The target was a PadR family transcriptional regulator from unclassified Theionarchaea.

Target sequence: MRNEETGGDPKFEKNLISGIISLILLAITEKSKEPLYGYRIWKEMEARENGKVSLKQGTIYPVLRTLQKEGLLESEIRASESGPARKYYWITAKGKGTLKIWKESWYNTRDFVESILGGETHE

Starting nanobody, numbered sequentially along the chain: QVQLVESGGGSVQAGGSLRLSCAASGNTDDIQTMGWFRQGPGKEREGVASILLDDRYTYYTDSVKGRFTISQDNAKNTIYLQMNSLKPEDTAMYFCAGSNEEYVAVGKASDYDYWGRGTQVTVSS

Predicted complex (target, then binder):
Amino acid sequence: MRNEETGGDPKFEKNLISGIISLILLAITEKSKEPLYGYRIWKEMEARENGKVSLKQGTIYPVLRTLQKEGLLESEIRASESGPARKYYWITAKGKGTLKIWKESWYNTRDFVESILGGETHE
Amino acid sequence: QVQLVESGGGSVQAGGSLRLSCAASGNTDDIQTMGWFRQGPGKEREGVASILLDDRYTYYTDSVKGRFTISQDNAKNTIYLQMNSLKPEDTAMYFCAGSNEEYVAVGKASDYDYWGRGTQVTVSS
């Protein structure tokens, strides 16, 4: 569990999530049929971890920009007459193809890790 | 954690120029947007200019367009406001502000998470 019995290791958990954050953010944008701004993307991630995501909101922006630079996301600045303009992101066709490959890599990695840890049952 | 420190304020005659600086320190990776606000005597704080740091996209309120230029120096985590053709109505306390979100318009003060203490600009006629 988290830290309550001295059991959590926040540094290890942060490193683990950081290694897969690109997959997570790309998947969130793919599931949405509408462009999303960074705060909404972060809230979608937070909601799925019961509001206990250890990553700060600010950590997602460099990753989003990298995904854009690599052509997996596109972005647009939308001006509003009554509110702040924001930068919105959406997944590209290349991004959808890449996500499919990354999902398979994730499942293979999960199975590999479980095969090493698999002397124990975690049902 | 994030600190914003303004400098460069002062007194100048109408038609003159000043350059304000705002240096960010601490957890500066949290800052996506920076901007300048000002508050004149008896007035509400109003947005002046903003910059989306990574994209370098800038926005200006109408009263300063063509006279003021916002810019940044990524190496020093610093933004600037070059103020030319200053008018007495530009007299105000100028505040640097930062946001965790990717805003491109100055917006409302409530959209910003971090604030400097301000630097006074006085333009005499």
């Amino acid at each position: 569990m988290r830290n309550e019995e001295t059991g959590g290791d926040p540094k290890f958990e942060k490193n683990l999530i950081s290694g897969i954050i690109s997959l997570i953010l790309l998947a969130i944008t793919e599931k949405s049929k509408e462009p999303l701004y960074g705060y909404r993307i972060w809230k979608e991630m937070e909601a799925r971890e019961n509001g206990k995501v250890s990553l700060k909101q600010g950590t997602i922006y460099p990753v989003l920009r990298t995904l854009q630079k690599e052509g997996l996301l596109e972005s647009e600045i939308r001006a509003s007459e009554s509110g702040p303009a924001r930068k919105y992101y959406w997944i590209t066709a290349k991004g959808k193809g890449t996500l499919k490959i990354w999902k398979e890599s994730w499942y293979n990695t999960r199975d590999f890790v479980e095969s090493i840890l698999g002397g124990e049952t975690h049902e | 954690q994030v600190q914003l420190v303004e400098s460069g304020g002062g007194s100048v005659q109408a038609g003159g120029s000043l350059r304000l600086s705002c240096a960010a320190s601490g957890n500066t990776d949290d800052i996506q947007t920076m901007g300048w606000f000002r508050q004149g005597p008896g007035k509400e704080r109003e947005g002046v200019a903003s910059i989306l740091l990574d994209d370098r996209y800038t926005y200006y309120t109408d009263s300063v367009k063509g006279r003021f230029t916002i810019s940044q120096d990524n190496a020093k985590n610093t933004i600037y406001l070059q103020m030319n053709s200053l008018k007495p109505e530009d007299t105000a306390m100028y505040f640097c502000a930062g946001s965790n979100e990717e805003y491109v318009a100055v917006g409302k003060a409530s959209d910003y998470d971090y604030w400097g203490r301000g630097t006074q600009v006085t333009v005499s006629s």

All structures and changes in binding described here were computational predictions, not laboratory measurements.

Next to the starting design, the Asp55→Ser/Asp111→Gln variant was predicted to bind the target far worse. In the binder, Asp55 of CDR2 had formed a salt bridge with target Lys87, and Asp111 of CDR3 had rested against target Pro84. The variant could not be placed reliably on the target. Loss of the charge pair was a plausible cause, although the mutations were not tested separately, and both were discarded.

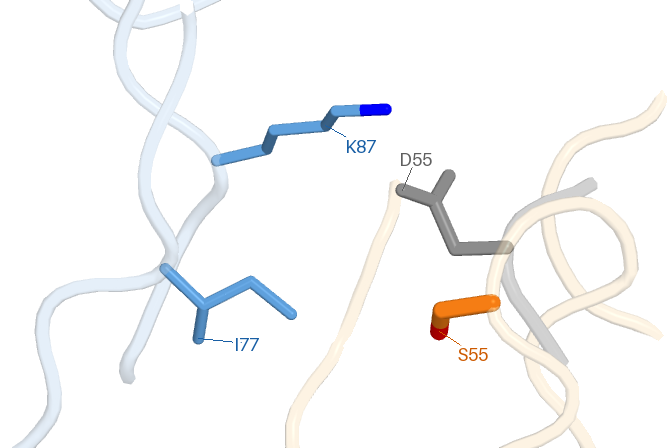
Asp55→Ser beside target Ile77 and Lys87, with the old side chain in gray, the new one in orange and target residues in blue. In every panel, a dashed line is a polar contact in that particular model; only those that persist from model to model count as bonds in the text.

Asn100→Tyr/Glu101→Asp/Glu102→Leu, all in CDR3, made for a far worse predicted binder, with no dependable binding mode. Asn100 had only grazed the target, whereas Glu101 had lain against target Tyr39 and paired with Arg86. Glu102 had packed against target Tyr61, Lys87 and Tyr89, forming a salt bridge with Arg65, a hydrogen bond to Tyr89 and a backbone hydrogen bond with Lys87. Shortening one acidic side chain and making its neighbour hydrophobic probably disrupted this polar network. The starting design was retained.

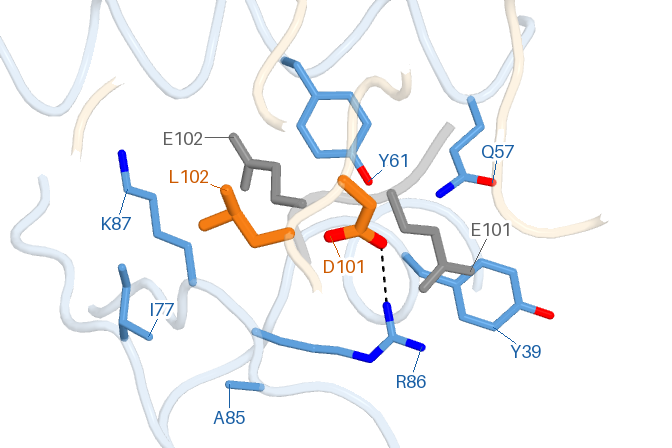
Glu102→Leu and Glu101→Asp among target residues including Tyr39, Tyr61, Arg86 and Lys87.

With Asp29→Phe/Gly107→Leu, the binder was expected to bind more avidly, and this variant became the working design. Neither original residue had made a lasting contact. In CDR1, the new Phe29 lightly touched Gly58 and Pro62 on a target helix, while Leu107 in CDR3 still had no steady partner. An aromatic ring suits the flat surface that glycine and proline present, but such light contact did not establish which mutation was responsible.

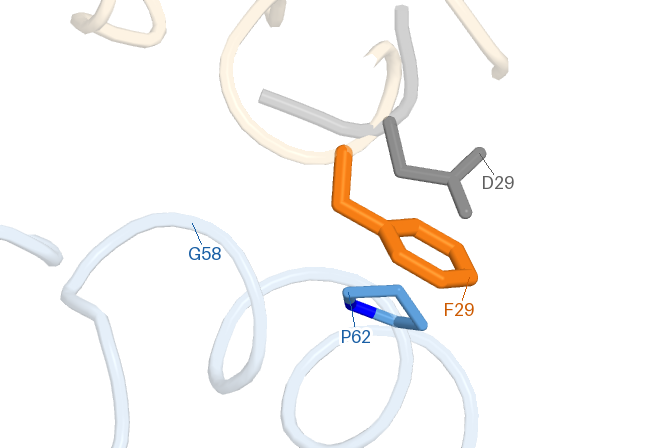
Asp29→Phe beside target Gly58 and Pro62.

Compared with the working design, the Tyr103→Leu variant bound better in the prediction and was carried forward. The CDR3 tyrosine had lain against target Pro84 and Arg86 and hydrogen-bonded to the arginine. Leucine gave up that bond but kept the packing. This suggested that the fit of a nonpolar side chain against the proline ring and the arginine's aliphatic stem mattered more here than a hydroxyl group.

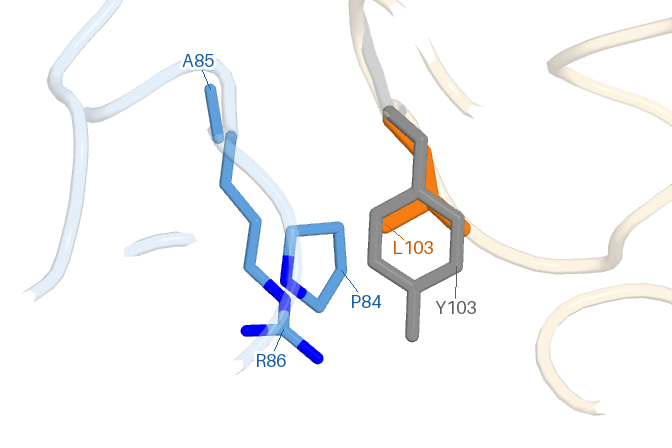
Tyr103→Leu with target Pro84, Ala85 and Arg86.

Asn100→Gln/Glu102→Ser gave a much poorer binder in the model and was not kept. No trustworthy arrangement of the complex emerged. The mutation at binder position 100 was conservative and affected a residue that only brushed target Gln57 and Tyr61. Serine at 102, being short and uncharged, could not reproduce the salt bridge to target Arg65 and would struggle to reach Tyr89, making it the likelier cause.

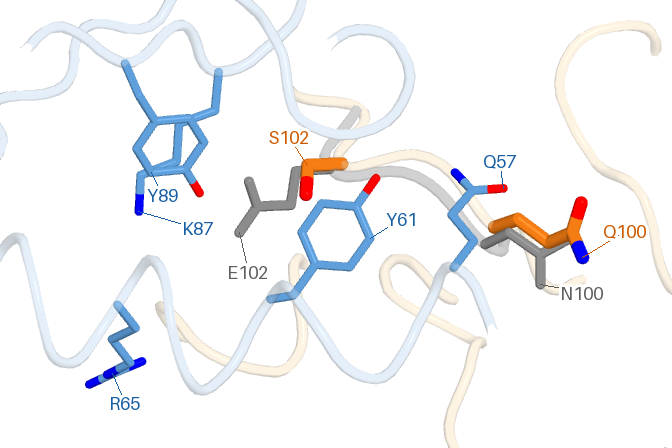
Glu102→Ser and Asn100→Gln with target Gln57, Tyr61, Arg65, Lys87 and Tyr89.

With Asn100→Ser/Ala105→Gly/Val106→Ala, predicted binding became stronger, and all three CDR3 mutations entered the working design. Ser100 kept the marginal contact with target Gln57 and Tyr61. Gly105 came within reach of target Pro84, and Ala106 settled against that proline, which valine had only skimmed, although binder Glu101 lost its packing against target Tyr39. Smaller side chains may have let the loop sit closer to Pro84, but their individual contributions were unresolved.

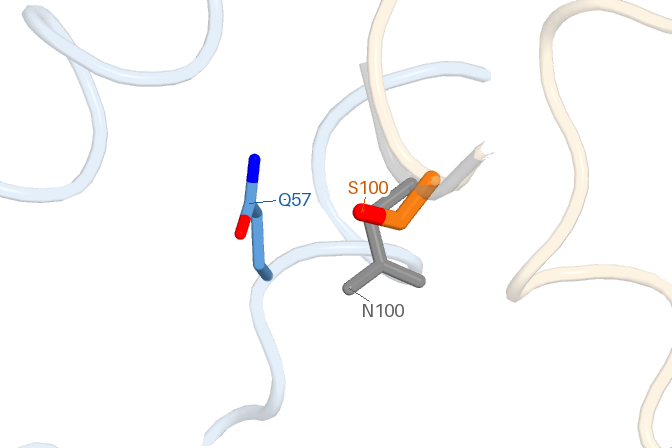
Asn100→Ser beside target Gln57.

Relative to this working design, the Lys108→Arg variant was computed to bind about equally well. Lysine at this CDR3 position had no persistent contact, and arginine just reached target Gly83 and Pro84. A glancing contact with no change of charge apparently added little, so lysine was retained.

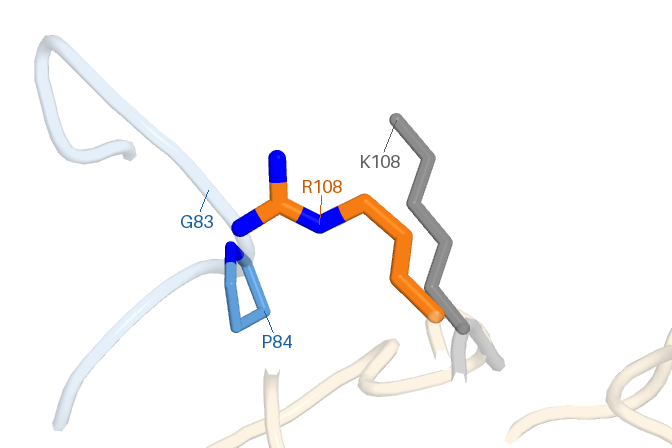
Lys108→Arg near target Gly83 and Pro84.

Leu52→Pro/Val104→Thr made for a far weaker modelled binder and was rejected. Pro52 in CDR2 lost the leucine's slight contact with target Ile77. Thr104 in CDR3 preserved the backbone hydrogen bond with target Ala85 but no longer packed against Ile77, and the backbone bond between binder Glu102 and target Lys87 also disappeared. Threonine puts a hydroxyl where valine has a methyl group, a poor match for isoleucine, while proline can distort the backbone. Either effect, or both, could have caused the decline.

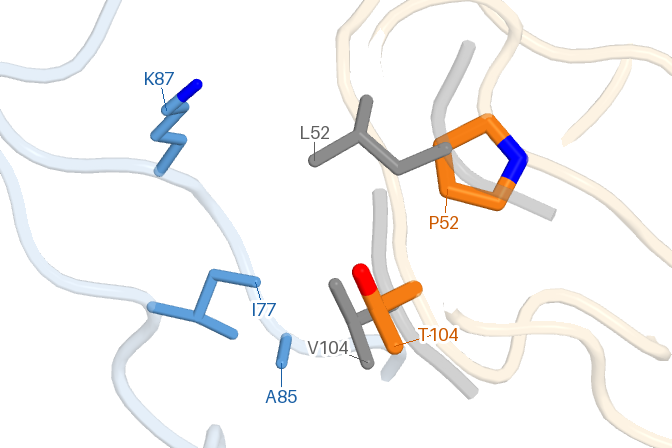
Val104→Thr and Leu52→Pro with target Ile77, Ala85 and Lys87.

With Asp30→Ser, the binder was expected to hold the target much as before. Both residues at this CDR1 position made only faint contact with target Gly58, suggesting that an acid without a positive partner contributed little. The mutation was not adopted.

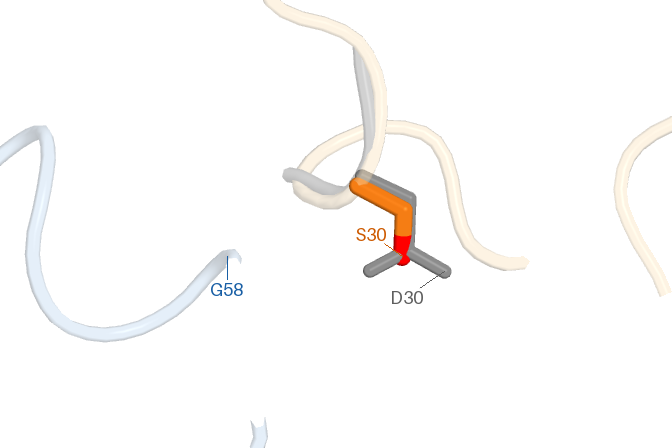
Asp30→Ser beside target Gly58.

Next to the working design, the Leu52→Phe variant was predicted to bind worse and was set aside. The ring packed against target Ile77 and Lys87, where leucine had merely grazed Ile77. Binder Asp54 gained a salt bridge with target Lys87 and Glu101 regained target Tyr39, but Glu102 lost its backbone bond to Lys87. The larger side chain may have shifted the loops unfavourably, though the contacts alone did not account for the result.

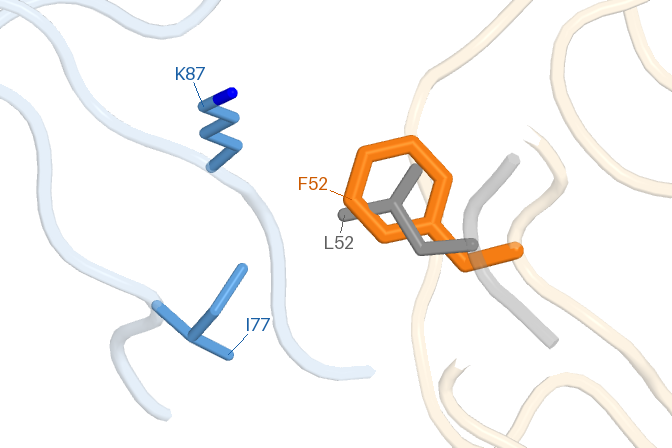
Leu52→Phe with target Ile77 and Lys87.

Glu102→Phe/Asp111→Val produced a far worse predicted binder, for which no reliable complex was obtained, and neither mutation was kept. Binder Asp111 had simply rested on target Pro84, whereas Glu102 had engaged target Arg65 and Tyr89 through polar bonds. Phenylalanine might seem suited to the target's nearby tyrosines, but it cannot stand in for a carboxylate. Together with the earlier leucine and serine variants, this pointed to position 102.

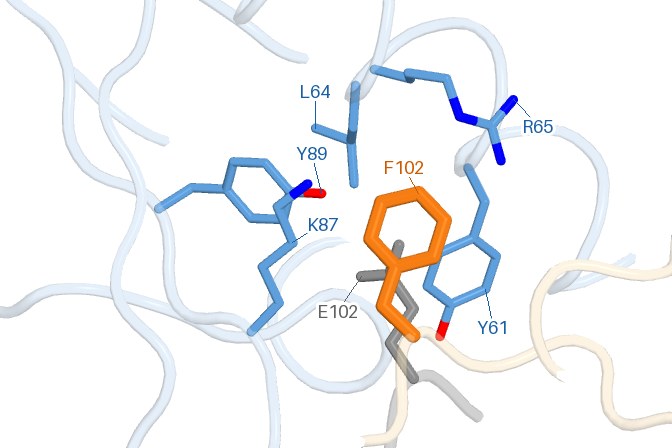
Glu102→Phe among target Tyr61, Leu64, Arg65, Lys87 and Tyr89.

With Asp54→Ser/Ser99→Ala/Lys108→Arg, computed binding was essentially unchanged, and the working design stayed as it was. Ser54 in CDR2 still lay against target Arg65 but lacked the salt bridge, position 99 remained without a steady contact, and Arg108 again brushed target Gly83 and Pro84. Binder Glu101 recovered its contact with target Tyr39, while Glu102 lost its backbone bond to target Lys87. Unless the gains masked their loss, neither that bond nor the Asp54 salt bridge appeared decisive.

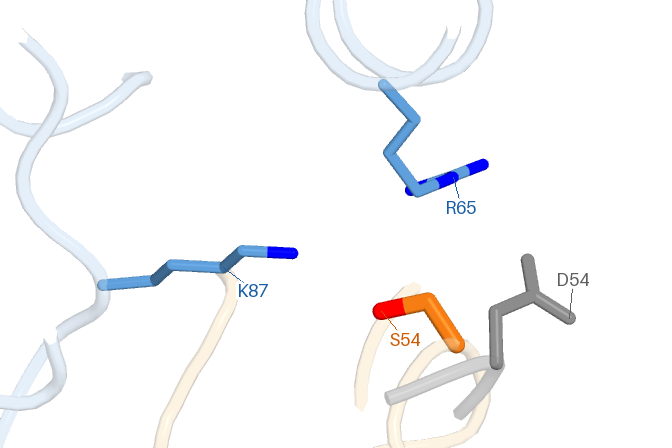
Asp54→Ser with target Arg65 and Lys87.

Set against the working design, the Tyr57→Ile/Asp111→Tyr variant was modelled as binding about as well and was not taken forward. Ile57 in CDR2 maintained the tyrosine's packing against target Ile77, and Tyr111 extended the CDR3 contact from target Pro84 to Gly83. Both sites seemed tolerant of side chains that preserved packing. The apparent dispensability of the acid at 111 also strengthened the case against the Asp55 mutation in the first variant.

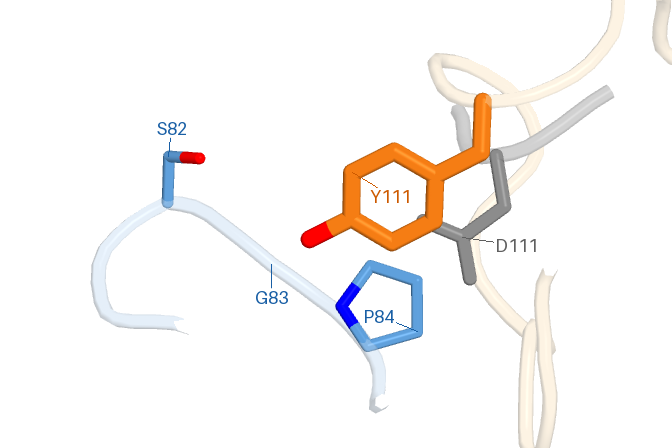
Asp111→Tyr beside target Ser82, Gly83 and Pro84.

Glu101→Pro/Ala106→Val made for a much weaker binder in the prediction and was discarded. Pro101 lost the salt bridge with target Arg86 and only skimmed Gln57 and Tyr61. Although binder Val104 gained contact with Arg86, Leu103 no longer packed against target Pro84 or Arg86, and Glu102 lost its backbone bond to Lys87. Val106 still lay against Pro84 and had been present in earlier working designs, so the proline was the more probable cause, removing a charge while constraining CDR3.

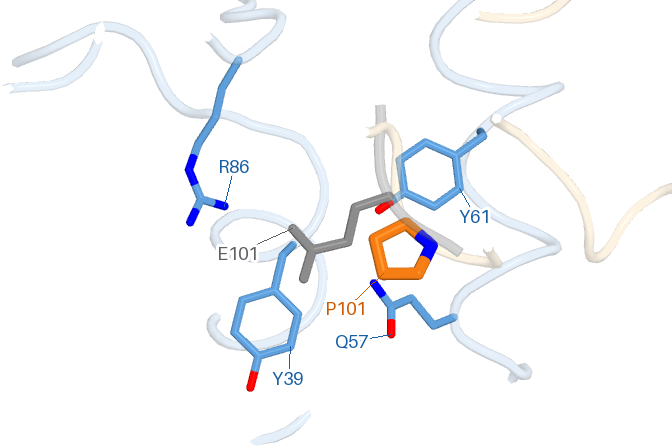
Glu101→Pro with target Tyr39, Gln57, Tyr61 and Arg86.

With Tyr57→Asp/Glu101→Tyr/Glu102→Ala, the binder was expected to bind far less avidly, and its position on the target became uncertain. The mutations removed the CDR3 carboxylates that had paired with target Arg86 and Arg65, and placed a charge where Tyr57 had met the target's hydrophobic Ile77. Any of these could have contributed, and none was retained.

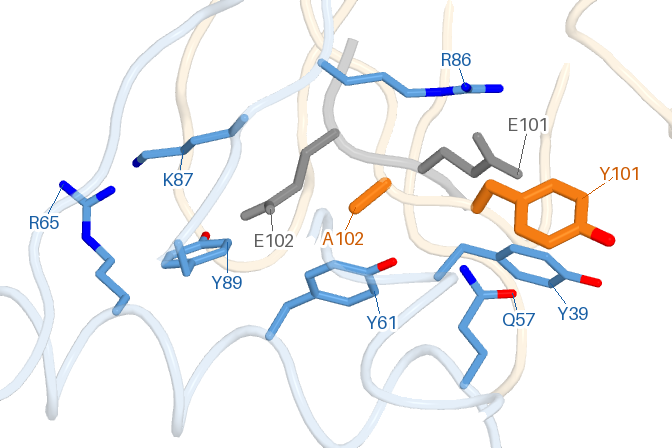
Glu102→Ala and Glu101→Tyr among target residues including Tyr61, Arg65, Arg86 and Tyr89.

The best design overall thus carried Asp29→Phe/Asn100→Ser/Tyr103→Leu/Ala105→Gly/Val106→Ala/Gly107→Leu. It was predicted to bind far better than the starting nanobody, through a confidently modelled interface.

Final sequence: QVQLVESGGGSVQAGGSLRLSCAASGNTFDIQTMGWFRQGPGKEREGVASILLDDRYTYYTDSVKGRFTISQDNAKNTIYLQMNSLKPEDTAMYFCAGSSEELVGALKASDYDYWGRGTQVTVSS

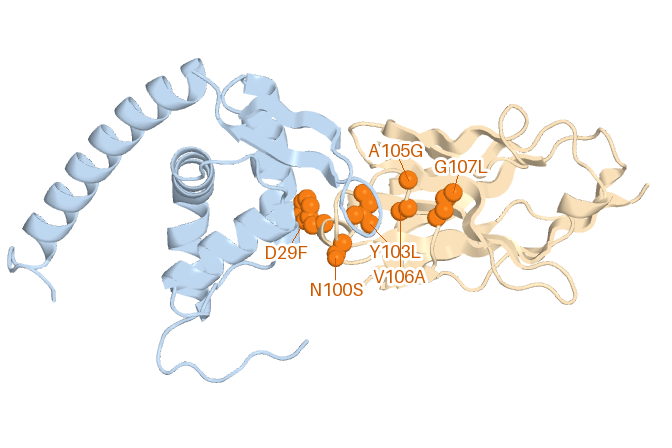
The final complex, with the target in pale blue, the binder in pale orange and side chains that differ from the start as orange spheres.

Taken together, the predictions favoured a binder that met the target's basic residues with acids: Glu102 against Arg65 and within hydrogen-bonding reach of Tyr89, Glu101 against Arg86, and Asp55 against Lys87. Every variant that replaced one of these fared far worse, although always alongside other mutations. Binder Gln32, which met target Tyr61 and Arg65, was never varied.

Around these charges, the predictions favoured well-fitted nonpolar contacts. Leucine at 103, against target Pro84 and Arg86, was the only improvement traced to a single mutation. It was accompanied by Val104 against target Ile77, with a backbone bond to Ala85, by small residues at 100, 105 and 106, and by Phe29 against target Pro62, introduced together with Leu107. Binder positions 30, 54, 99, 108 and 111 each accepted a substitution without evident gain, as did 57 when it remained hydrophobic. The predictions argued against removing the key acids or placing phenylalanine at 52 and, less directly, against proline at 52 or 101 and polar replacements for the residues packed against target Ile77.